User: The target is the bacterial sulfur carrier protein CysO: MSVNVRIPTILRTYTGGQAEVPAEGSTLAEVIESLEKNHPGIAARVLDDQGKLRRFVNVYVNDDDVRFEQGLDTATPQGAGVSIIPAVAGG

The starting antibody Fv, numbered sequentially along each chain: VH: EVQLLESGGGVVQPGGSLRLSCAASGFTFSENRMNWVRQAPGRGLEWVSAISPNGRNTYYADSVKGRFTISRDNSKNTLYLQMNSLRAEDTAVYYCAKEPDYLRLLEGETESDYWGQGTLVTVSS VL: DIVMTQSPLSLPVTPGEPASISCRSSQSLLDEDGLNLLDWYLQKPGQSPQLLIYLASHRLSGVPDRFSGSGSGTDFTLKISRVEAEDVGVYYCMQDLQLPYTFGQGTRLEIK

In silico complex, binder last:
């Protein structure tokens, strides 16, 4: 499955400044592995050391918040839009 | 614990060359974008250069572009700055710096010491 | 280039009294996700810079709660509610919204 991933500004240092990058995967977990292969360092900013999505990272697949779906097992169909969004409550 | 240790500074004449090294430990070096920042004596801070985690993308301040080359060796956890055609205005303490990992910091992770101690480069006749 | 302008450049303070440092950017530091890409550093005498406040308002772990950051867009403030002798040094704001990363001129905080 080929998908397009929106990258937030604070992570674009890992994508060479690109706001959107292609990735491959049938699940969000596979998409994140694909991102790491092409953009080393990005998985450690999205996943914690237990391999879970970080508390302040929201991910949407076709506008659906994956936390209300299957999390990292959420399906990523061909042509899906994936958005990585920092969920920062102000200090 | 993050540690960054710069070396290779010294006294050099205008037009000369120096190579700075920065030994990194306490974090996954190959997953981090790295920077050089300098501070002329008694002056403020100036960003000099950055390099992507895999080393393919390099960035330079206009003041050093064409004269300085940033590089990294991820197998040695070492960042480099090759400085050619040195000028008096390049005299500064040079710091190796890791960028803050904002998402990890928001979760309360306690990485500190984003900057090394610095190494002094003096360009004088 | 984003120009960062600090004021004051010199800040003598009586111990126990508050201090306030202003930082203004030539363009907004607010990104599309609502984050202000503005950090505050302290350089103590003879030391390298150390991070105090990140994303305008978040204290780094271990930084005393007498330090607070505020502001958004182009106008930012670092406040110290009660200055202590260990707070002396030069304070820098820095933007990392875009390259080249740029710093304010620095504010030298000194004890009167």
């Amino acid at each position: 499955m080929s998908v397009n991933v929106r990258i937030p500004t604070i992570l674009r240092t890992y994508t060479g400044g690109q706001a959107e990058v292609p990735a491959e995967g049938s699940t969000l977990a596979e998409v994140i592995e694909s991102l790491e292969k092409n953009h080393p360092g990005i998985a450690a900013r999205v996943l914690d050391d237990q391999g879970k999505l970080r508390r302040f990272v929201n991910v949407y697949v076709n506008d659906d918040d994956v936390r209300f779906e299957q999390g990292l097992d959420t399906a990523t169909p061909q042509g899906a839009g994936v958005s990585i969004i920092p969920a920062v409550a102000g200090g | 614990e993050v540690q960054l240790l710069e070396s290779g500074g010294g006294v050099v004449q205008p037009g000369g060359s120096l190579r700075l090294s920065c030994a990194a430990s306490g974090f996954t070096f190959s997953e981090n974008r790295m920077n050089w920042v300098r501070q002329a004596p008694g002056r403020g801070l100036e960003w000099v250069s950055a390099i992507s985690p895999n080393g393919r993308n390099t960035y330079y301040a206009d003041s050093v572009k064409g004269r300085f080359t940033i590089s990294r060796d991820n197998s040695k956890n070492t960042l480099y700055l090759q400085m050619n055609s040195l000028r008096a205005e390049d005299t500064a303490v040079y710091y190796c710096a890791k960028e803050p990992d904002y998402l990890r910091l928001l979760e309360g992770e306690t990485e500190s010491d984003y900057w090394g101690q610095g190494t002094l480069v003096t360009v004088s006749s | 280039d984003i120009v960062m302008t600090q004021s004051p450049l010199s800040l003598p303070v009586t111990p126990g009294e508050p201090a306030s440092i202003s930082c203004r950017s030539s363009q907004s530091l607010l990104d599309e996700d609502g984050l202000n890409l503005l950090d505050w550093y302290l350089q103590k005498p003879g030391q390298s810079p150390q991070l105090l406040i990140y994303l305008a308002s978040h204290r780094l772990s271990g930084v005393p709660d007498r330090f607070s950051g505020s502001g958004s867009g182009t106008d930012f403030t670092l406040k110290i509610s009660r200055v202590e002798a260990e707070d002396v040094g030069v304070y820098y704001c820095m933007q990392d919204l875009q390259l080249p990363y740029t710093f304010g001129q620095g504010t030298r905080l000194e004890i009167k």

All structures and binding outcomes here are computed by a model, not measured.

In the first round, does VH Y59H damage the interface?

Advisor: No, binding is predicted to hold. VH Y59, in CDR-H2, only grazes target G16, and histidine makes no lasting contact, so there seems little to lose. The starting Fv remains the working design.

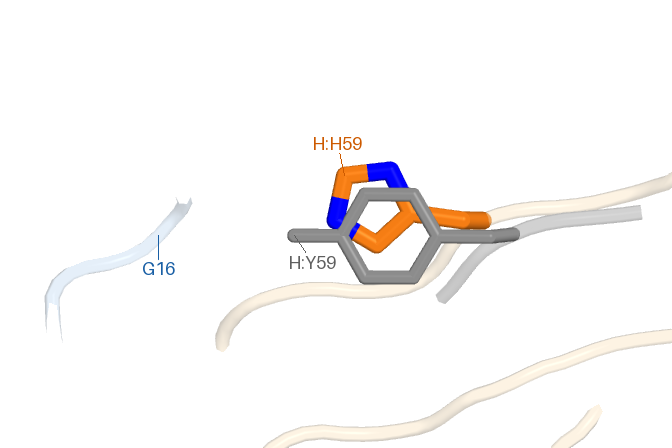
VH Y59H near target G16, with the old side chain gray, the new one orange and target residues blue. Throughout, dashed lines are the polar contacts of just the one model drawn; the text counts only contacts that most of the models share.

User: What does VH L103A do to the strength of the complex?

Advisor: It is predicted to weaken it. This CDR-H3 leucine rests against target I10, L11, R45 and V57. Alanine reaches only R45, and VL L37 also loses contact with target I10. The leucine probably fills a hydrophobic patch that a methyl group cannot cover, so it stays.

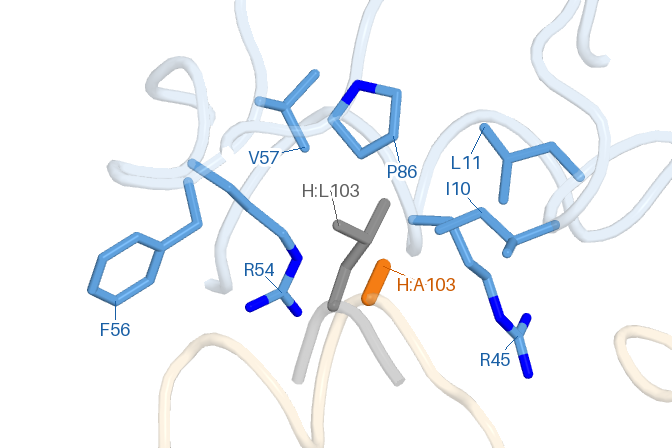
VH L103A among target I10, L11, R45 and V57.

User: Is the Fv a worse binder after VH Y102H?

Advisor: No, its predicted binding is about the same. The CDR-H3 tyrosine lies against target I10, while histidine just brushes it. That contact apparently tolerates a smaller, more polar ring. The mutation is not kept.

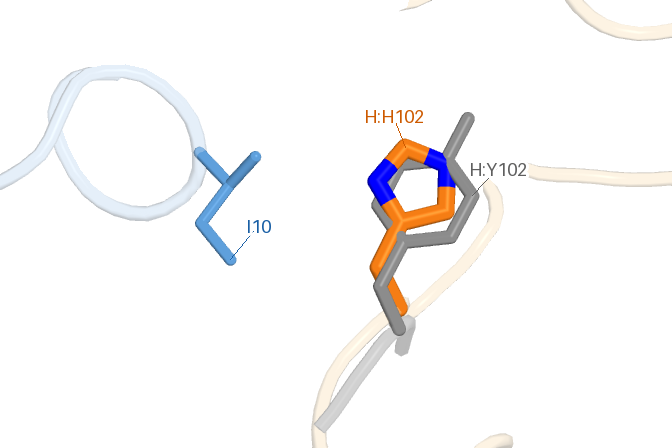
VH Y102H beside target I10.

User: Does VL L35V tend to improve or spoil binding?

Advisor: Neither, according to the prediction. In CDR-L1, leucine touches target I10, P86 and V88, whereas the shorter valine retains only V88. Meanwhile, VL L37 gains contact with target T9, and the hydrogen bond to T9 passes from VL E32 to VL D31. These adjustments may offset the lost packing. The working design is unchanged.

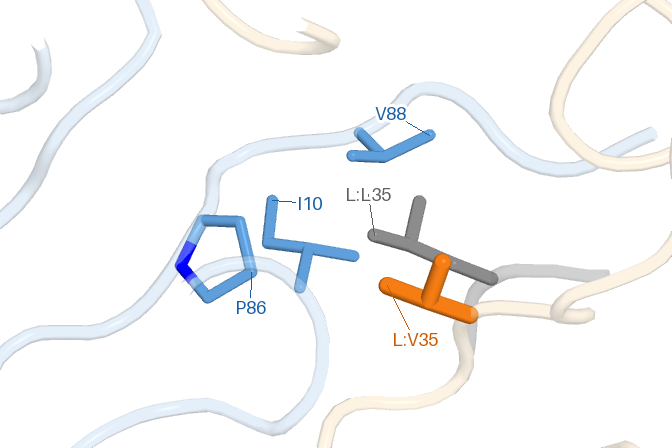
VL L35V with target I10, P86 and V88.

User: How does VH Y102I together with VL L35F look for binding?

Advisor: Very poor: predicted binding deteriorates sharply. Both original residues touch target I10, but the variant cannot be placed reliably on the target, so its contacts are unknown. A branched isoleucine or a bulky phenylalanine might fit badly around I10, though neither can be blamed individually. Both are dropped.

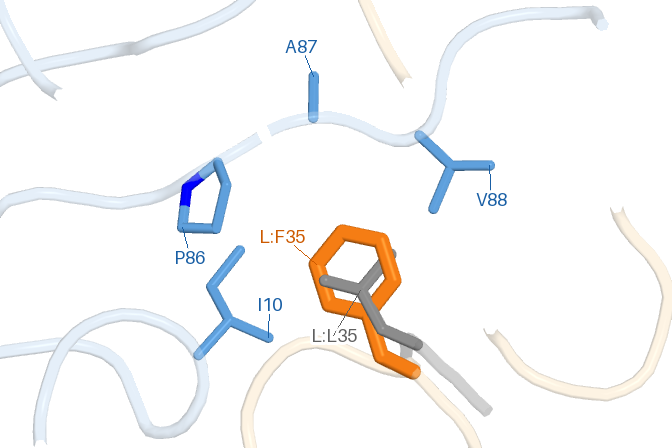
VL L35F near target I10, P86 and V88.

User: True or false: VH D101K would outperform the working design.

Advisor: False, it is predicted to underperform by a wide margin. The CDR-H3 aspartate lies against target R45 and forms a salt bridge with it. With lysine, no dependable bound arrangement emerges. The likely cause is that a positive charge now faces the arginine, turning attraction into repulsion. Aspartate stays.

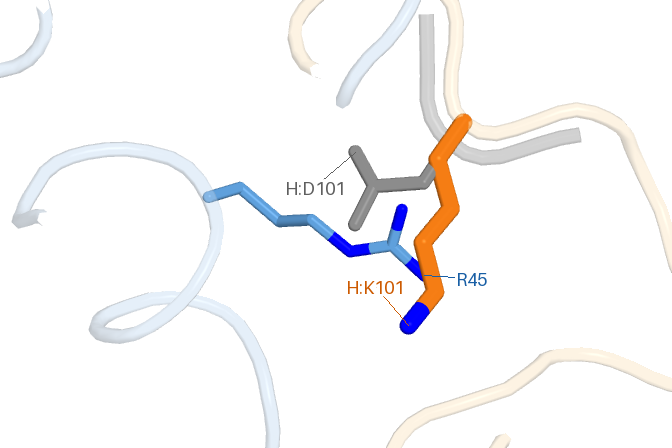
VH D101K beside target R45.

User: Does VH E109V harm the interface?

Advisor: No, binding is expected to hold. Valine gives up this CDR-H3 glutamate's salt bridge to target R54 and finds no steady partner. The bridge may be dispensable because VH E107 also pairs with R54. With nothing gained, the mutation is left out.

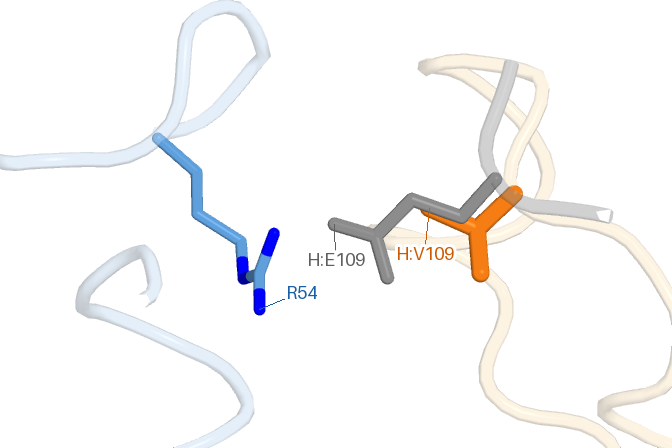
VH E109V near target R54.

User: What does VL L37Y do to the complex?

Advisor: It greatly weakens it in the prediction. The CDR-L1 leucine sits against target I10, and the tyrosine variant has no trustworthy pose to inspect. A large, rigid ring may simply not fit there, so leucine is retained.

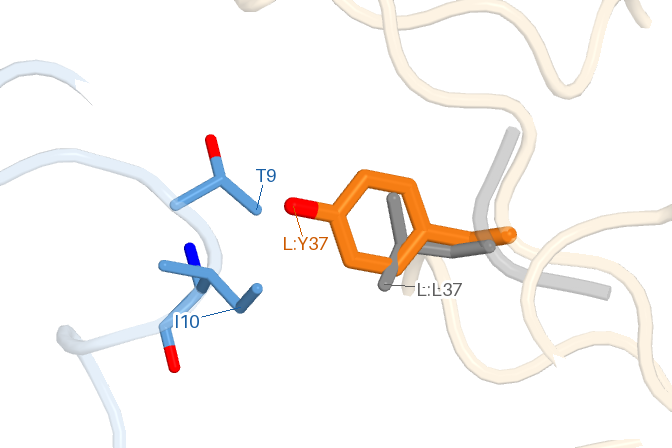
VL L37Y next to target T9 and I10.

User: Does VH E31W/E107Y make a worse binder than the working design?

Advisor: Yes, it is predicted to bind far worse. VH E31, in CDR-H1, touches target G41 and has a backbone hydrogen bond with R45. VH E107, in CDR-H3, lies against target R54 and F56, forms a salt bridge with R54 and hydrogen-bonds to the R55 backbone.

The variant's placement is too uncertain to give new contacts. Trading acids for large aromatics plausibly suits this arginine-rich surface badly, but the individual effects cannot be separated. Neither mutation is kept.

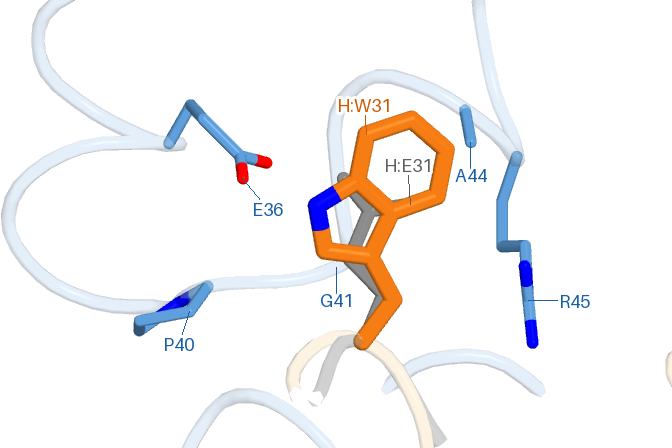
VH E31W near target E36, G41, A44 and R45.

User: Is VH L106F likely to help or hurt binding?

Advisor: It seems to do neither in the model. Leucine in CDR-H3 contacts target F56, and phenylalanine extends to V88 as well. VH P53 gains target P40 and VL L37 gains T9, but VL L35 loses V88. The ring may largely be taking over its neighbor's contact. The working design keeps leucine.

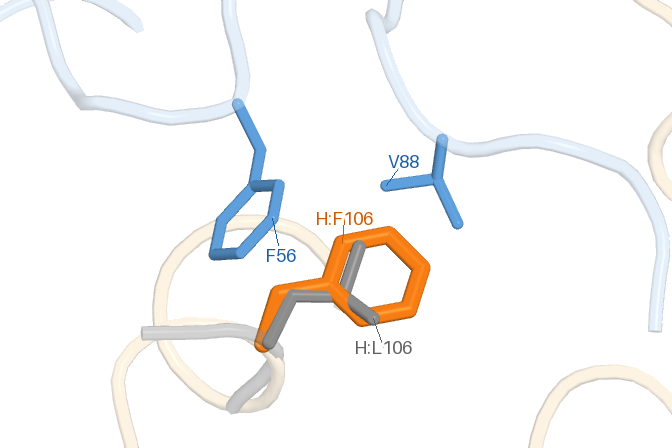
VH L106F against target F56 and V88.

User: How does VH R56V look?

Advisor: Promising: predicted binding improves. Neither arginine nor valine at this CDR-H2 position touches the target consistently, so the contacts do not explain the gain. Removing a positive charge or changing the loop's preferred shape might help, but both are conjecture. VH R56V joins the working design.

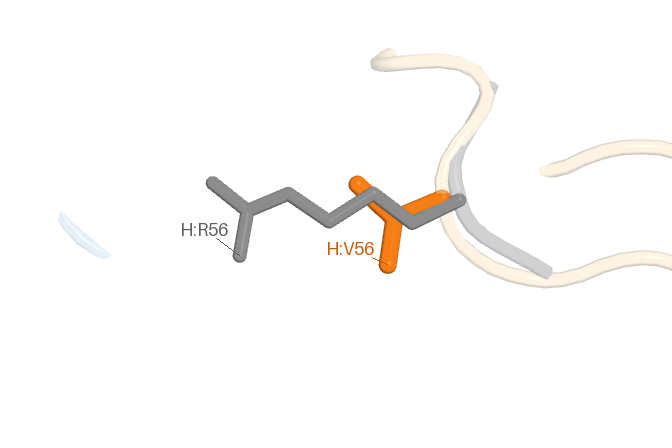
VH R56V, with no target residue close enough to be drawn.

User: True or false: adding VL S57T would beat that working design.

Advisor: False, the two are predicted to tie. The CDR-L2 serine only skims G91 at the end of the target chain, and threonine has no persistent contact. The position looks peripheral, and serine stays.

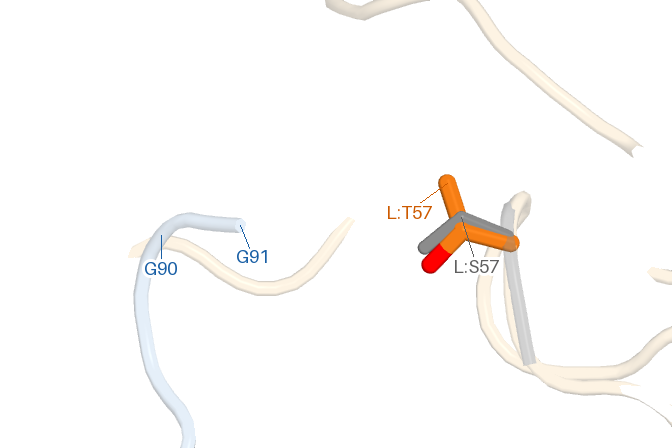
VL S57T near target G90 and G91.

User: Does VH N32E/R33L damage the interface?

Advisor: No, it is predicted to benefit binding. In CDR-H1, glutamate turns the asparagine's hydrogen bond with target R45 into a salt bridge. Leucine gives up the arginine's hydrogen bond to target T13, but keeps the packing there and adds Y14.

Elsewhere, VH Y59 gains a hydrogen bond to the target T13 backbone, VH E107 settles against R55, and VL E32 against R6. VH E31 loses both its contact with target G41 and its unfavorable closeness to E36. Better charge pairing and nonpolar packing could each contribute, so the credit belongs to the pair. Both are carried forward.

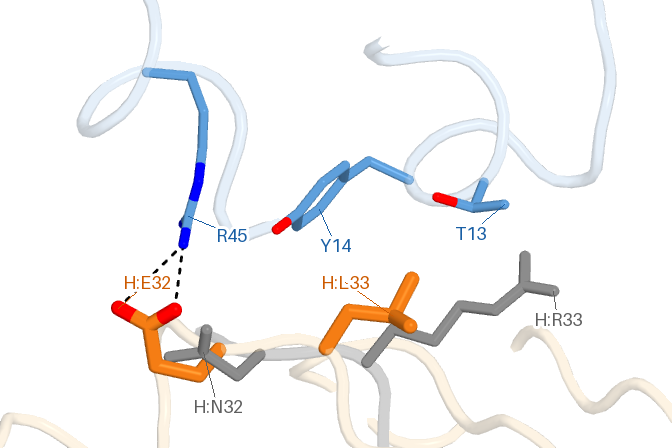
VH N32E/R33L with target T13, Y14 and R45.

User: What does VH N57Y do to binding strength?

Advisor: It is predicted to strengthen it. The CDR-H2 asparagine touches only target G16. Tyrosine spreads over Y14, T15 and G16 and hydrogen-bonds to H39, while VH L106 picks up target V88. A broad ring with a polar tip seems well matched to this partly polar surface. VH N57Y enters the working design.

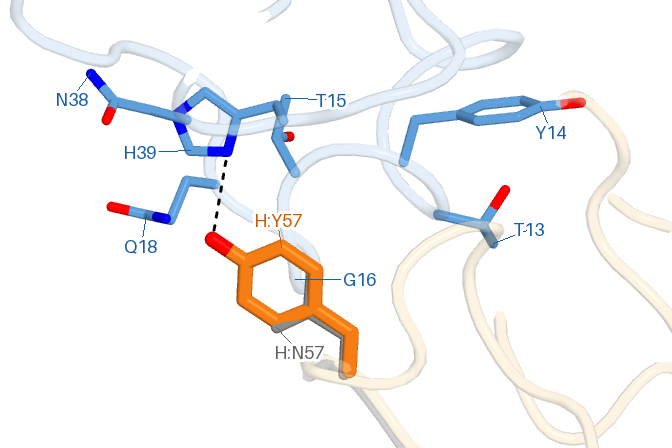
VH N57Y with target Y14, T15, G16 and H39.

User: Is the Fv a worse binder after VH L33F?

Advisor: Yes, it is predicted to bind worse. Phenylalanine touches target T13 and Y14 just as leucine does. However, VH Y59 loses its packing against target T13 and G16 and its hydrogen bond to the G16 backbone. The bigger side chain probably displaces that tyrosine, so leucine stays.

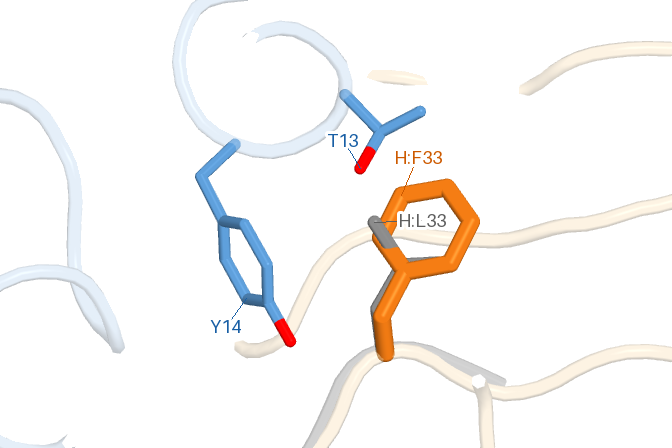
VH L33F beside target T13 and Y14.

User: Does VL D33N tend to improve or spoil binding?

Advisor: The prediction shows neither. In CDR-L1, asparagine preserves the contact with target P86 but loses the aspartate's salt bridge to R6. VL E32 gains a hydrogen bond to the target T9 backbone, and its own pairing with R6 may cushion the loss. The mutation is not adopted.

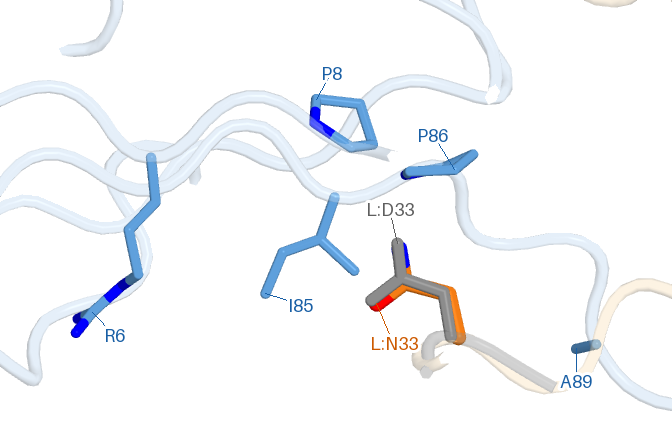
VL D33N near target R6 and P86.

User: How does VH N54P/Y57K look for binding?

Advisor: Very poor, with a large predicted decline. In CDR-H2, proline touches target P40 as asparagine does. Lysine retains only target G16, losing the tyrosine's contacts with Y14 and T15 and its hydrogen bond to H39. VH Y59 also loses packing on target T13 and G16 and its bond to the G16 backbone, while VH R104 gains contact with the like-charged target R54.

Losing the ring is a plausible cause, given the earlier gain from VH N57Y, but proline could also distort the loop. Both mutations are discarded.

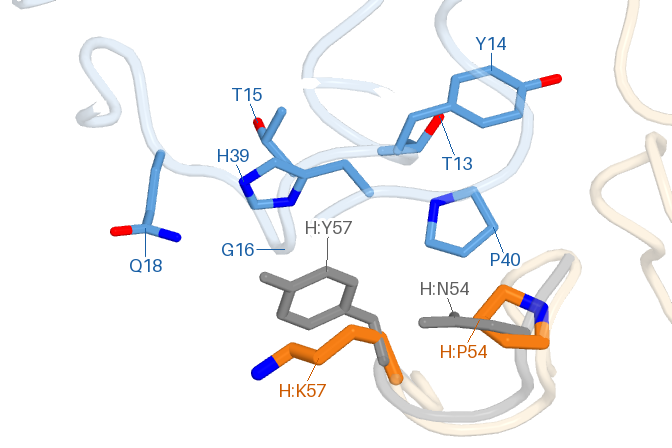
VH N54P/Y57K near target Y14, T15, G16, H39 and P40.

User: Which design comes out best overall?

Advisor: The one carrying VH N32E/R33L/R56V/N57Y, with VL unchanged. It is predicted to bind far better than the starting Fv, and its interface is modelled with confidence.

Its sequence is: VH: EVQLLESGGGVVQPGGSLRLSCAASGFTFSEELMNWVRQAPGRGLEWVSAISPNGVYTYYADSVKGRFTISRDNSKNTLYLQMNSLRAEDTAVYYCAKEPDYLRLLEGETESDYWGQGTLVTVSS VL: DIVMTQSPLSLPVTPGEPASISCRSSQSLLDEDGLNLLDWYLQKPGQSPQLLIYLASHRLSGVPDRFSGSGSGTDFTLKISRVEAEDVGVYYCMQDLQLPYTFGQGTRLEIK

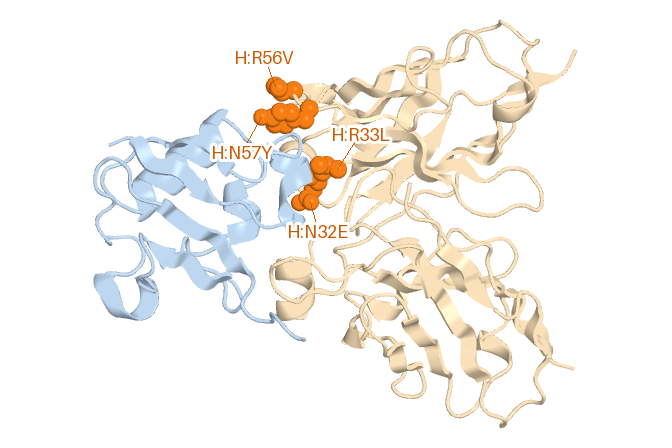
The final complex, with the target pale blue, the binder pale orange and side chains that differ from the start as orange spheres.

User: What does this target want from a binder?

Advisor: The predictions favor a fitted hydrophobic center flanked by acids. Leucine at VH 103 covers target I10, F56 and V57, and leucine at VL 37 also meets I10. Target R45 pairs with VH D101 and E32, target R54 with VH E107, and target R6 and R12 with VL E32. The salt bridges from VH E109 and VL D33 each appear dispensable, perhaps because another acid serves the same arginine.

Along target T13 to G16, the favored arrangement is leucine at VH 33 and tyrosine at VH 57, which also reaches target H39. VH Y59 packs alongside them, although it tolerates histidine in the starting Fv. Valine is preferred to arginine at VH 56, for reasons the contacts leave open.

The predictions argue against a positive charge at VH 101, shrinking VH L103 to alanine, and large rings at VL 37 or VH 33. The combinations VH E31W/E107Y, VH N54P/Y57K and VH Y102I with VL L35F are also disfavored. Added bulk appears to pay where it reaches new target surface without crowding a neighbor.